The binding site on this bacterial DUF3892 domain-containing protein poses a mixed chemical problem. Its strands and loops present hydrophobic side chains right beside hydroxyls, charges and exposed backbone. A binder has to cover the greasy parts while offering hydrogen bonds to the polar groups it takes away from water.

Target sequence: MARIYQSNNMGDADVRVAIVQRGKADLLVHRATSWGLAHGDAQWFITRERQDATASVYFTSPGFAQLTICFVDQAGEAGWVRPHRFKGCLSHGGS

Starting design, a 64-residue minibinder: SARERIRRIQRAGEDNARRRKELLKKAGMTEEEAKQPFDELPRELQEDDRENNRIFARLLAELQ

Predicted complex (target, then binder):
């Protein structure tokens, strides 16, 4: 489950992410409204508590991003577009 | 609506990419040259990135 803490500090974030158009994204993301629905790296639940997060994210520009995403409206559209080194890392908390 | 808020976040990301391209051109930098460490980038590019982060934080909070 990807529980995402939005960081305002680049130095303490697990991953730098840029929001880009669909054709350029590595990962298509669906925002989950509850914890029970957030499965894998592509279903994000945004948390305000860092201790609850599986990953912290600093939103940045494409030039600095380690990962590019595009938000989608349907959970069925969400998923990795291409192989990426962060697969399994957004939903894999703290270890 | 949640759909409209997601579209605003997505548009903000696309606007950020365009503005960064303009700033790189103004600085005489290529995209490749901009892959250097963040602390070594021109101050204007660093400030733009921090402002964009604040914008995304605000927009994501509105999804809540």
């Amino acid at each position: 489950m990807a529980r995402i803490y939005q960081s305002n500090n680049m130095g303490d974030a697990d991953v730098r992410v840029a929001i880009v158009q669909r054709g350029k994204a590595d990962l298509l993301v669906h925002r989950a409204t509850s914890w029970g629905l957030a499965h894998g790296d592509a279903q994000w639940f945004i948390t305000r508590e860092r201790q609850d997060a599986t990953a912290s994210v600093y939103f940045t520009s494409p030039g600095f991003a380690q990962l590019t995403i595009c938000f989608v409206d349907q959970a069925g559209e969400a998923g990795w577009v291409r192989p990426h080194r962060f697969k399994g890392c957004l939903s894999h908390g703290g270890s | 609506s949640a759909r409209e808020r997601i579209r605003r976040i997505q548009r903000a990301g696309e606007d950020n990419a365009r503005r960064r391209k303009e700033l790189l051109k103004k600085a005489g930098m290529t995209e490749e040259e901009a892959k250097q460490p963040f602390d070594e980038l021109p101050r204007e590019l660093q400030e733009d990135d921090r402002e964009n982060n604040r914008i995304f934080a605000r927009l994501l909070a509105e999804l809540q």

Each trial makes a change to the best design so far, called the baseline. All structures and binding effects here are computed, and would need experiments to confirm them.

## Trial 1: N16Y

Binder N16, in helix 1, only grazes target T60, S61 and P62. The model predicts that N16Y leaves the interface about as strong as before. The tyrosine rests against T60 and S61, but binder D49 loses its hydrogen bond to the S61 backbone, so gain and loss may cancel. The baseline stays.

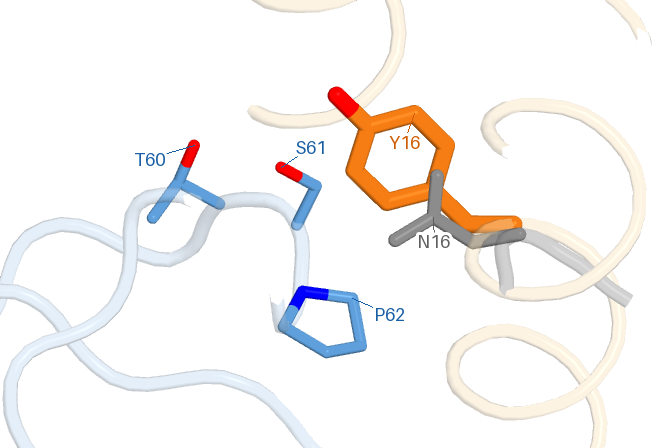
N16Y, with the old side chain in gray, the new one in orange and target T60, S61 and P62 in blue. These views use one predicted model apiece and draw its polar contacts as dashes; the description keeps to bonds found in a majority of the models.

## Trial 2: A17F

Binder A17, in helix 1, lightly touches target P62. For mutant A17F, predicted binding is diminished. The ring contacts target K24 and P62, which does not explain the decline but shows that added contact need not help. Alanine stays.

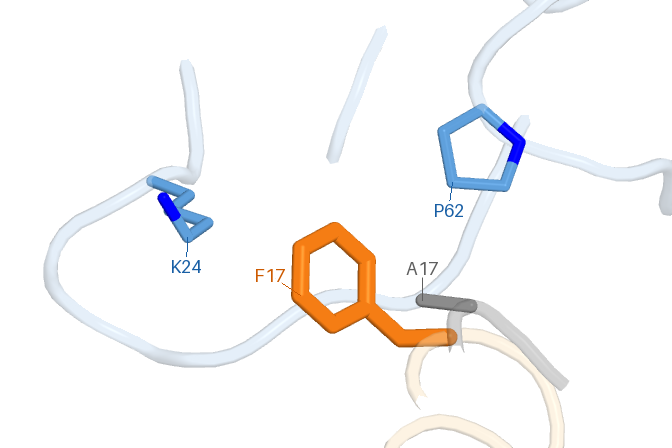
A17F beside target K24 and P62.

## Trial 3: A57L

Binder A57, in helix 3, just reaches target Q6. The A57L variant and the baseline are predicted to bind about equally. Leucine lies against target Q6 and N8, polar residues that probably offer a hydrophobic group little reward. The change is not kept.

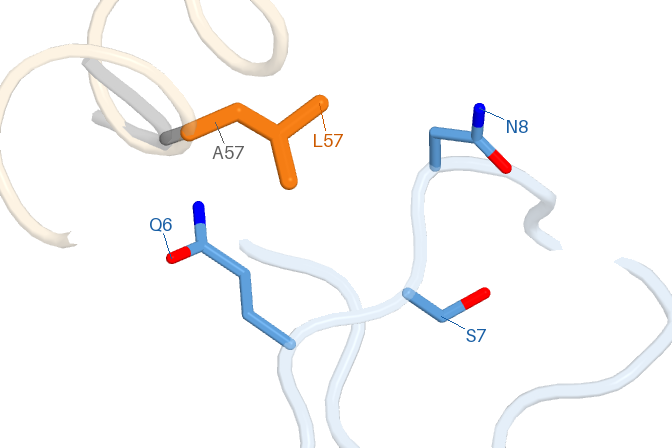
A57L beside target Q6, S7 and N8.

## Trial 4: Q10F

Binder Q10, in helix 1, hydrogen-bonds to the backbone of target V20 and F71 and rests on C70. Against the baseline, Q10F sharply lowers predicted affinity. No reliable bound structure emerges. A phenyl ring cannot replace the amide's hydrogen bonds, which is the likely problem. Glutamine stays.

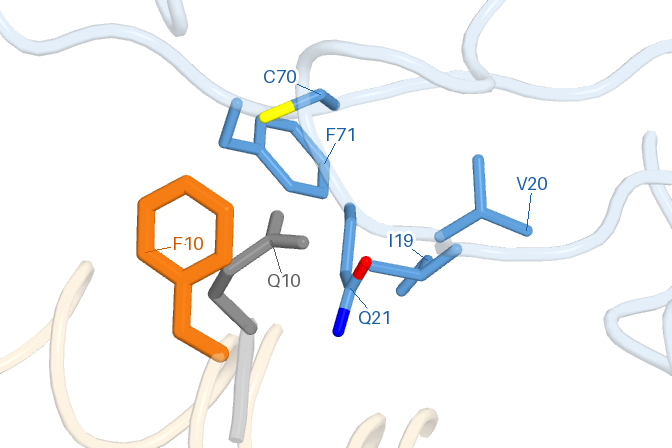
Q10F with target I19, V20, Q21, C70 and F71.

## Trial 5: L63E

Binder L63, at the end of helix 3, leans on target R31 and hydrogen-bonds to it through its own backbone. The computed affinity of L63E comes out behind the baseline. Glutamate still touches R31, but the hydrogen bond goes and no salt bridge forms. The acid may be shedding water without compensation, and leucine stays.

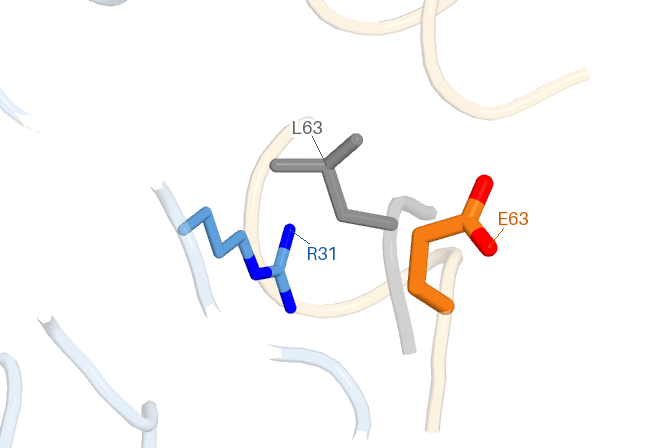
L63E beside target R31.

## Trial 6: R43E

Binder R43, in helix 3, has no lasting contact with the target. For R43E, the predicted change in binding is essentially none. Glutamate makes no lasting contact either, probably explaining why the charge reversal is tolerated. The baseline stays.

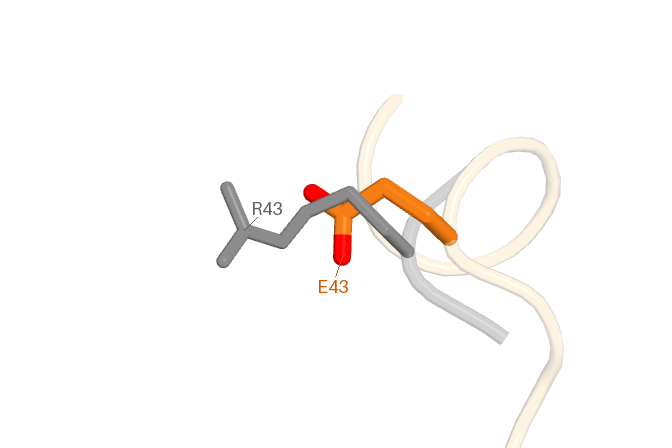
R43E, with no target residue near enough to be drawn.

## Trial 7: F56M

Binder F56, in helix 3, sits on the target's strand residues I19 and F59. The model predicts that F56M strengthens the interface. Methionine keeps the F59 contact but not I19, and its flexible chain may fit this hydrophobic surface more easily than a rigid ring.

Binder A17 also gains contact with target P62, and the backbone of binder A61 bonds to target R48, though both appear in trials 1 and 6 without benefit. F56M joins the baseline.

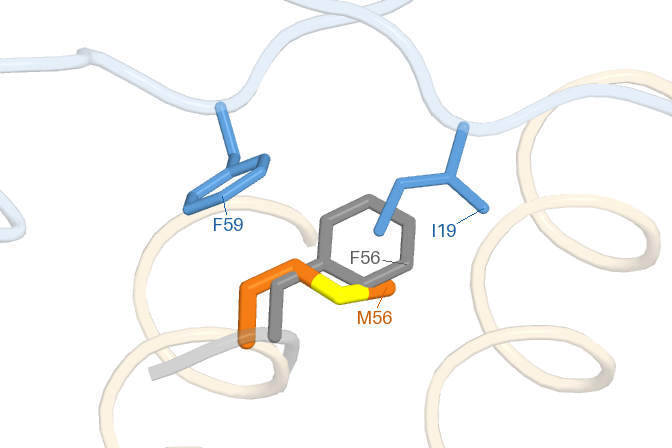
F56M beside target I19 and F59.

## Trial 8: A2R

Binder A2, at the start of helix 1, brushes target R31. For mutant A2R, predicted binding is greatly diminished. Arginine reaches target T33. Extra positive charge near R31 might be unfavorable, but the contacts do not account for so large a loss. Alanine stays.

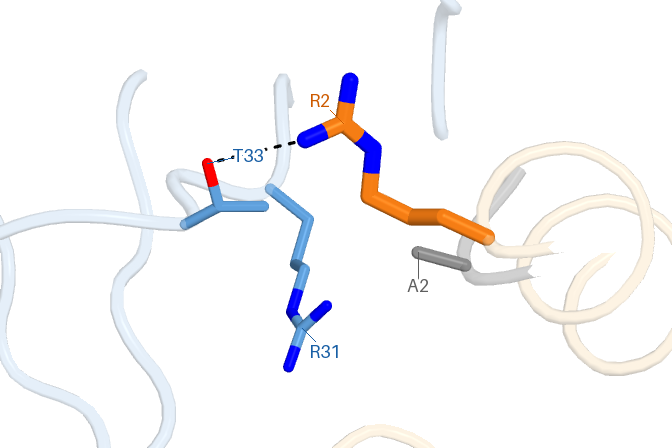
A2R beside target R31 and T33.

## Trial 9: E14R

Binder E14, in helix 1, lies against target Q21. The E14R variant is predicted to bind more weakly than the baseline. Arginine finds no stable partner, and the salt bridge from binder R7 to target D73 disappears amid other shifts. Losing the Q21 contact plausibly contributes. Glutamate stays.

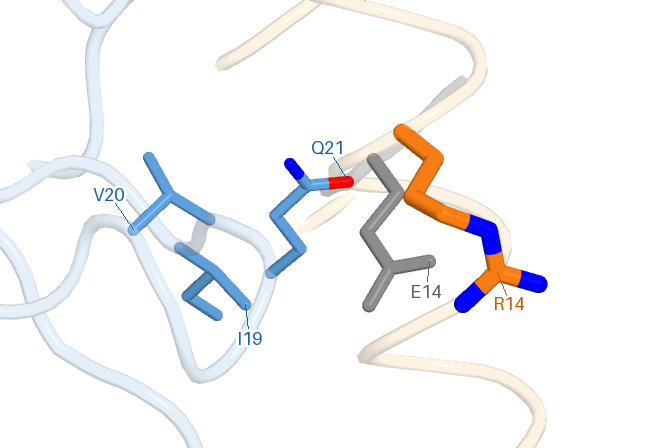
E14R with target I19, V20 and Q21.

## Trial 10: I9T

Binder I9, in helix 1, presses on the ring of target F71. Relative to the baseline, I9T lowers predicted affinity by a wide margin. Threonine only skims target I19 and F71, and binder Q10 loses its bond to the target's V20 backbone. The larger hydrophobic side chain probably both covers F71 and steadies its polar neighbor. Isoleucine stays.

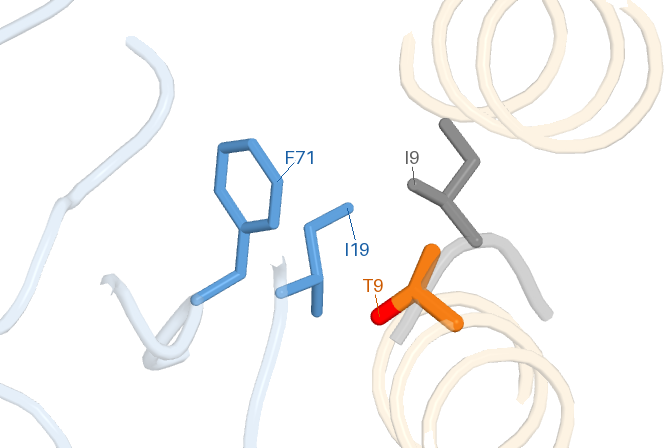
I9T beside target I19 and F71.

## Trial 11: D49Q

Binder D49, in helix 3, hydrogen-bonds to target Y58, T60 and the backbone of S61. The modelled affinity of D49Q comes out far behind the baseline. The binder can no longer be placed with confidence. A short carboxylate can accept bonds from several clustered donors, an arrangement the longer, neutral glutamine probably cannot reproduce. Aspartate stays.

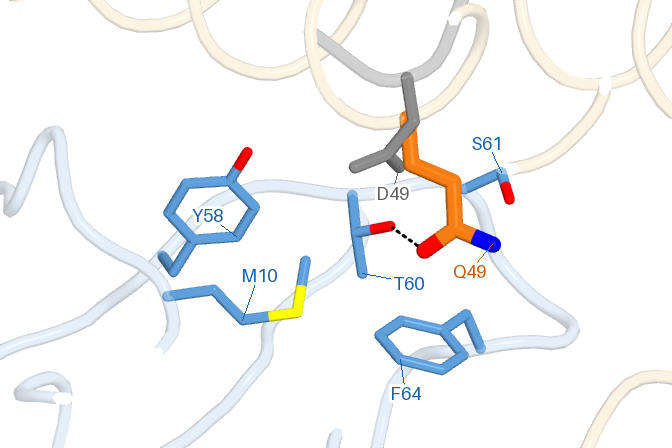
D49Q with target M10, Y58, T60, S61 and F64.

## Trial 12: Q10G

Q10G removes the binder side chain that touches target C70 and bonds to the backbone of V20 and F71. The predicted effect on binding is a large decrease. Glycine holds no contact with the target. Since both a large ring and an absent side chain fare badly, the amide's hydrogen bonds are likely what matters. Glutamine stays.

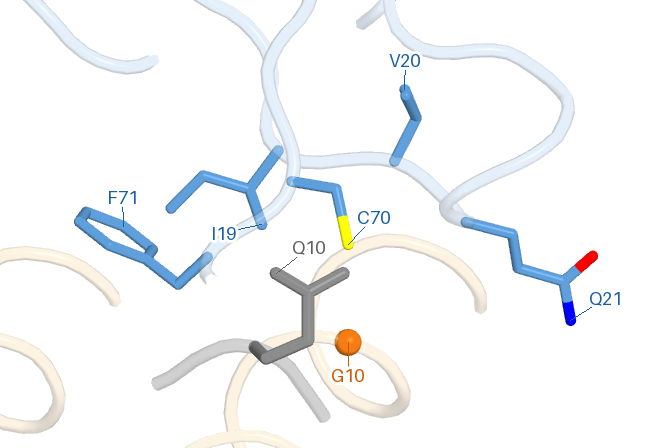
Q10G with target I19, V20, Q21, C70 and F71.

## Trial 13: L60V

Binder L60, in helix 3, contacts target Q6, I46 and F59. According to the model, L60V strengthens the interface. Valine keeps I46 and F59 and trades polar Q6 for aromatic F71. Helix 1 contacts shift too: binder I9 gains target I19, and binder I6 moves from target R31 to V72 and D73, while binder R7 loses its salt bridge. The shorter side chain may let both helices settle better on the hydrophobic patch. L60V joins F56M in the baseline.

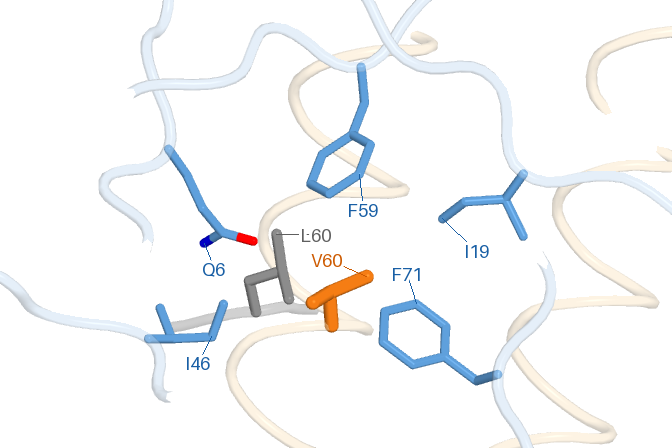
L60V among target Q6, I19, I46, F59 and F71.

## Trial 14: G13A

Binder G13, within helix 1, makes no persistent target contact. For mutant G13A, predicted binding is enhanced. The new methyl group only grazes target I19, so contacts explain little. Alanine favors a helix much more than glycine does, and may stiffen the segment carrying binder I9 and Q10. G13A joins the baseline.

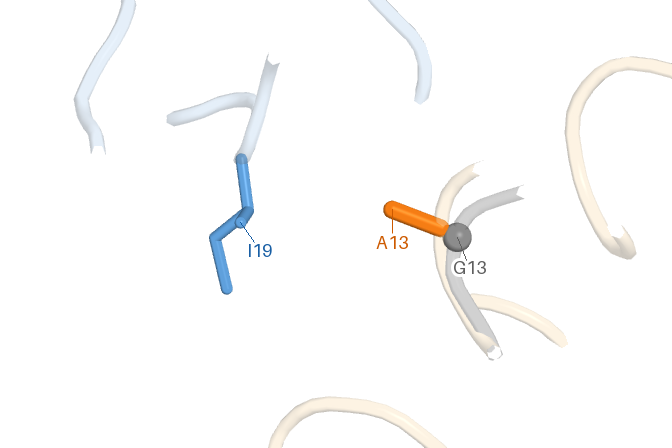
G13A beside target I19.

## Trial 15: M56Q

In the current baseline, binder M56 touches both target I19 and F59. The M56Q variant is expected to bind far more weakly. Glutamine keeps F59, contacts target T60 and bonds to its backbone, but gives up I19. The new hydrogen bond apparently cannot repay the cost of putting an amide on a hydrophobic surface. Methionine stays.

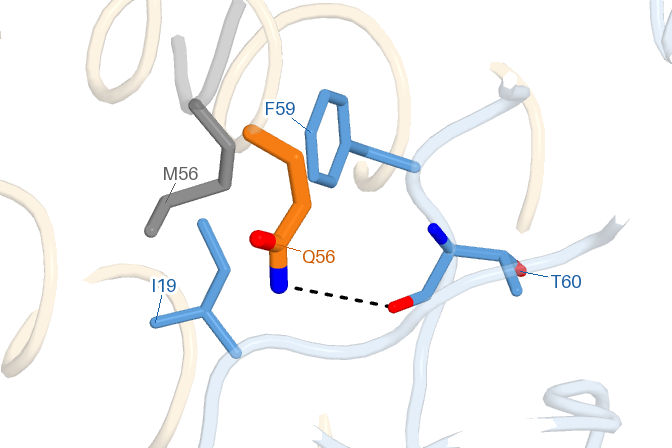
M56Q beside target I19, F59 and T60.

## Trial 16: R3N

Binder R3, in helix 1, forms a salt bridge with target D73. R3N keeps predicted affinity near the baseline. Asparagine touches D73 and hydrogen-bonds to it, suggesting that a neutral polar partner can stand in for the charge. The change is not kept.

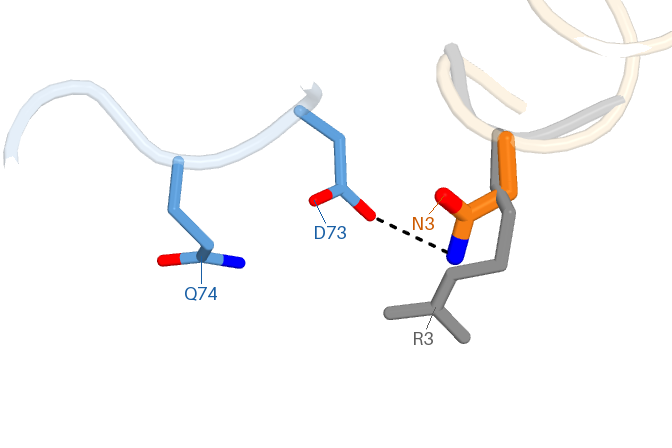
R3N beside target D73 and Q74.

## Trial 17: L63R

Binder L63 now rests on target R31 and F71. The computed affinity of L63R comes out about even with the baseline. Arginine scarcely meets R31, and binder R5 ends up near that same positive charge, but binder N53 and A57 gain contact with target F59, perhaps compensating. The contacts do not clearly explain why arginine is tolerated when glutamate, on an earlier baseline, is not. Leucine stays.

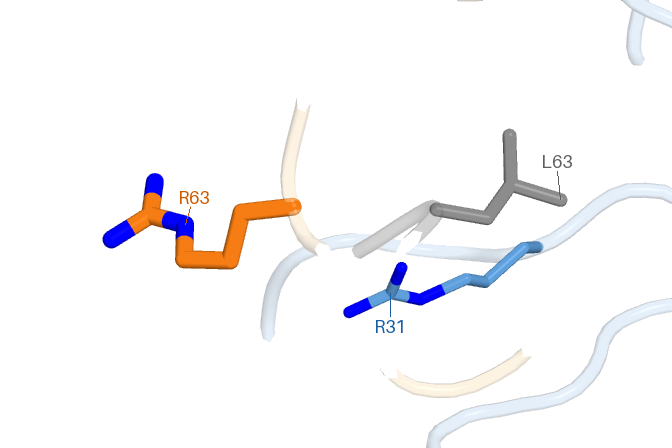
L63R near target R31, with the old binder laid onto the new pose.

## Trial 18: M56F

M56F restores the original ring where binder M56 covers target I19 and F59. The predicted effect on binding is a decrease. Phenylalanine touches the same residues, while binder N52 loses target T60 and binder R20 gains a hydrogen bond to target S61. As in trial 7, shape or flexibility seems to favor methionine, which stays.

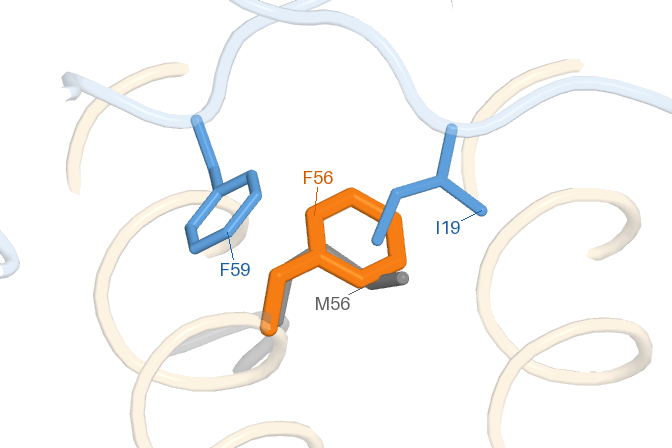
M56F beside target I19 and F59.

## What this target wants

The best design carries G13A/F56M/L60V and is predicted to bind far better than the start, with a confidently modelled interface.

Final sequence: SARERIRRIQRAAEDNARRRKELLKKAGMTEEEAKQPFDELPRELQEDDRENNRIMARLVAELQ

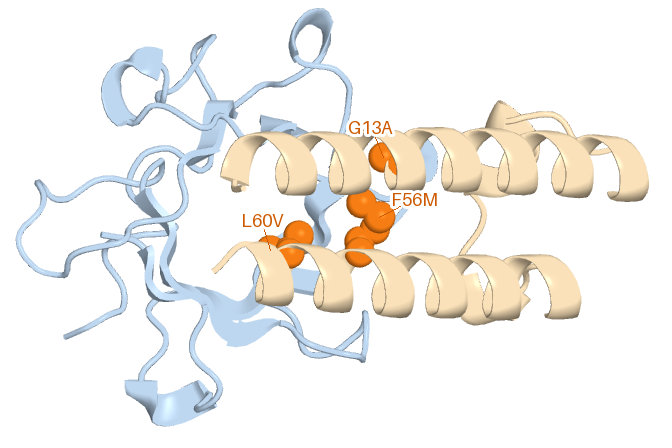
The final complex, with the target in pale blue, the binder in pale orange and the side chains changed by G13A/F56M/L60V as orange spheres.

The predictions favor well-fitted hydrophobic side chains over target I19, I46, F59 and F71: isoleucine at binder position 9, methionine at 56 and valine at 60. Fit appears to count for more than size, and the polar replacements tried at 9 and 56 are very costly. Binder I6 extends this cover, and binder F38 and L41 rest on target F64, though none of these is tested.

Beside that patch, the predictions favor precise polar partners: binder Q10 for the target's V20 backbone, and binder D49 for the hydroxyls of target Y58 and T60. Alanine is preferred to glycine at binder position 13, possibly for helix stability. Binder positions 3, 16, 43 and 57 each accept the change tried, without gain.

Besides disturbing those anchors, the binder changes to avoid are arginine at 2 or 14, phenylalanine at 17 and glutamate at 63. In these models, extra bulk or charge around the edges brings no benefit, and the gains come from modest adjustments at or beside the hydrophobic center.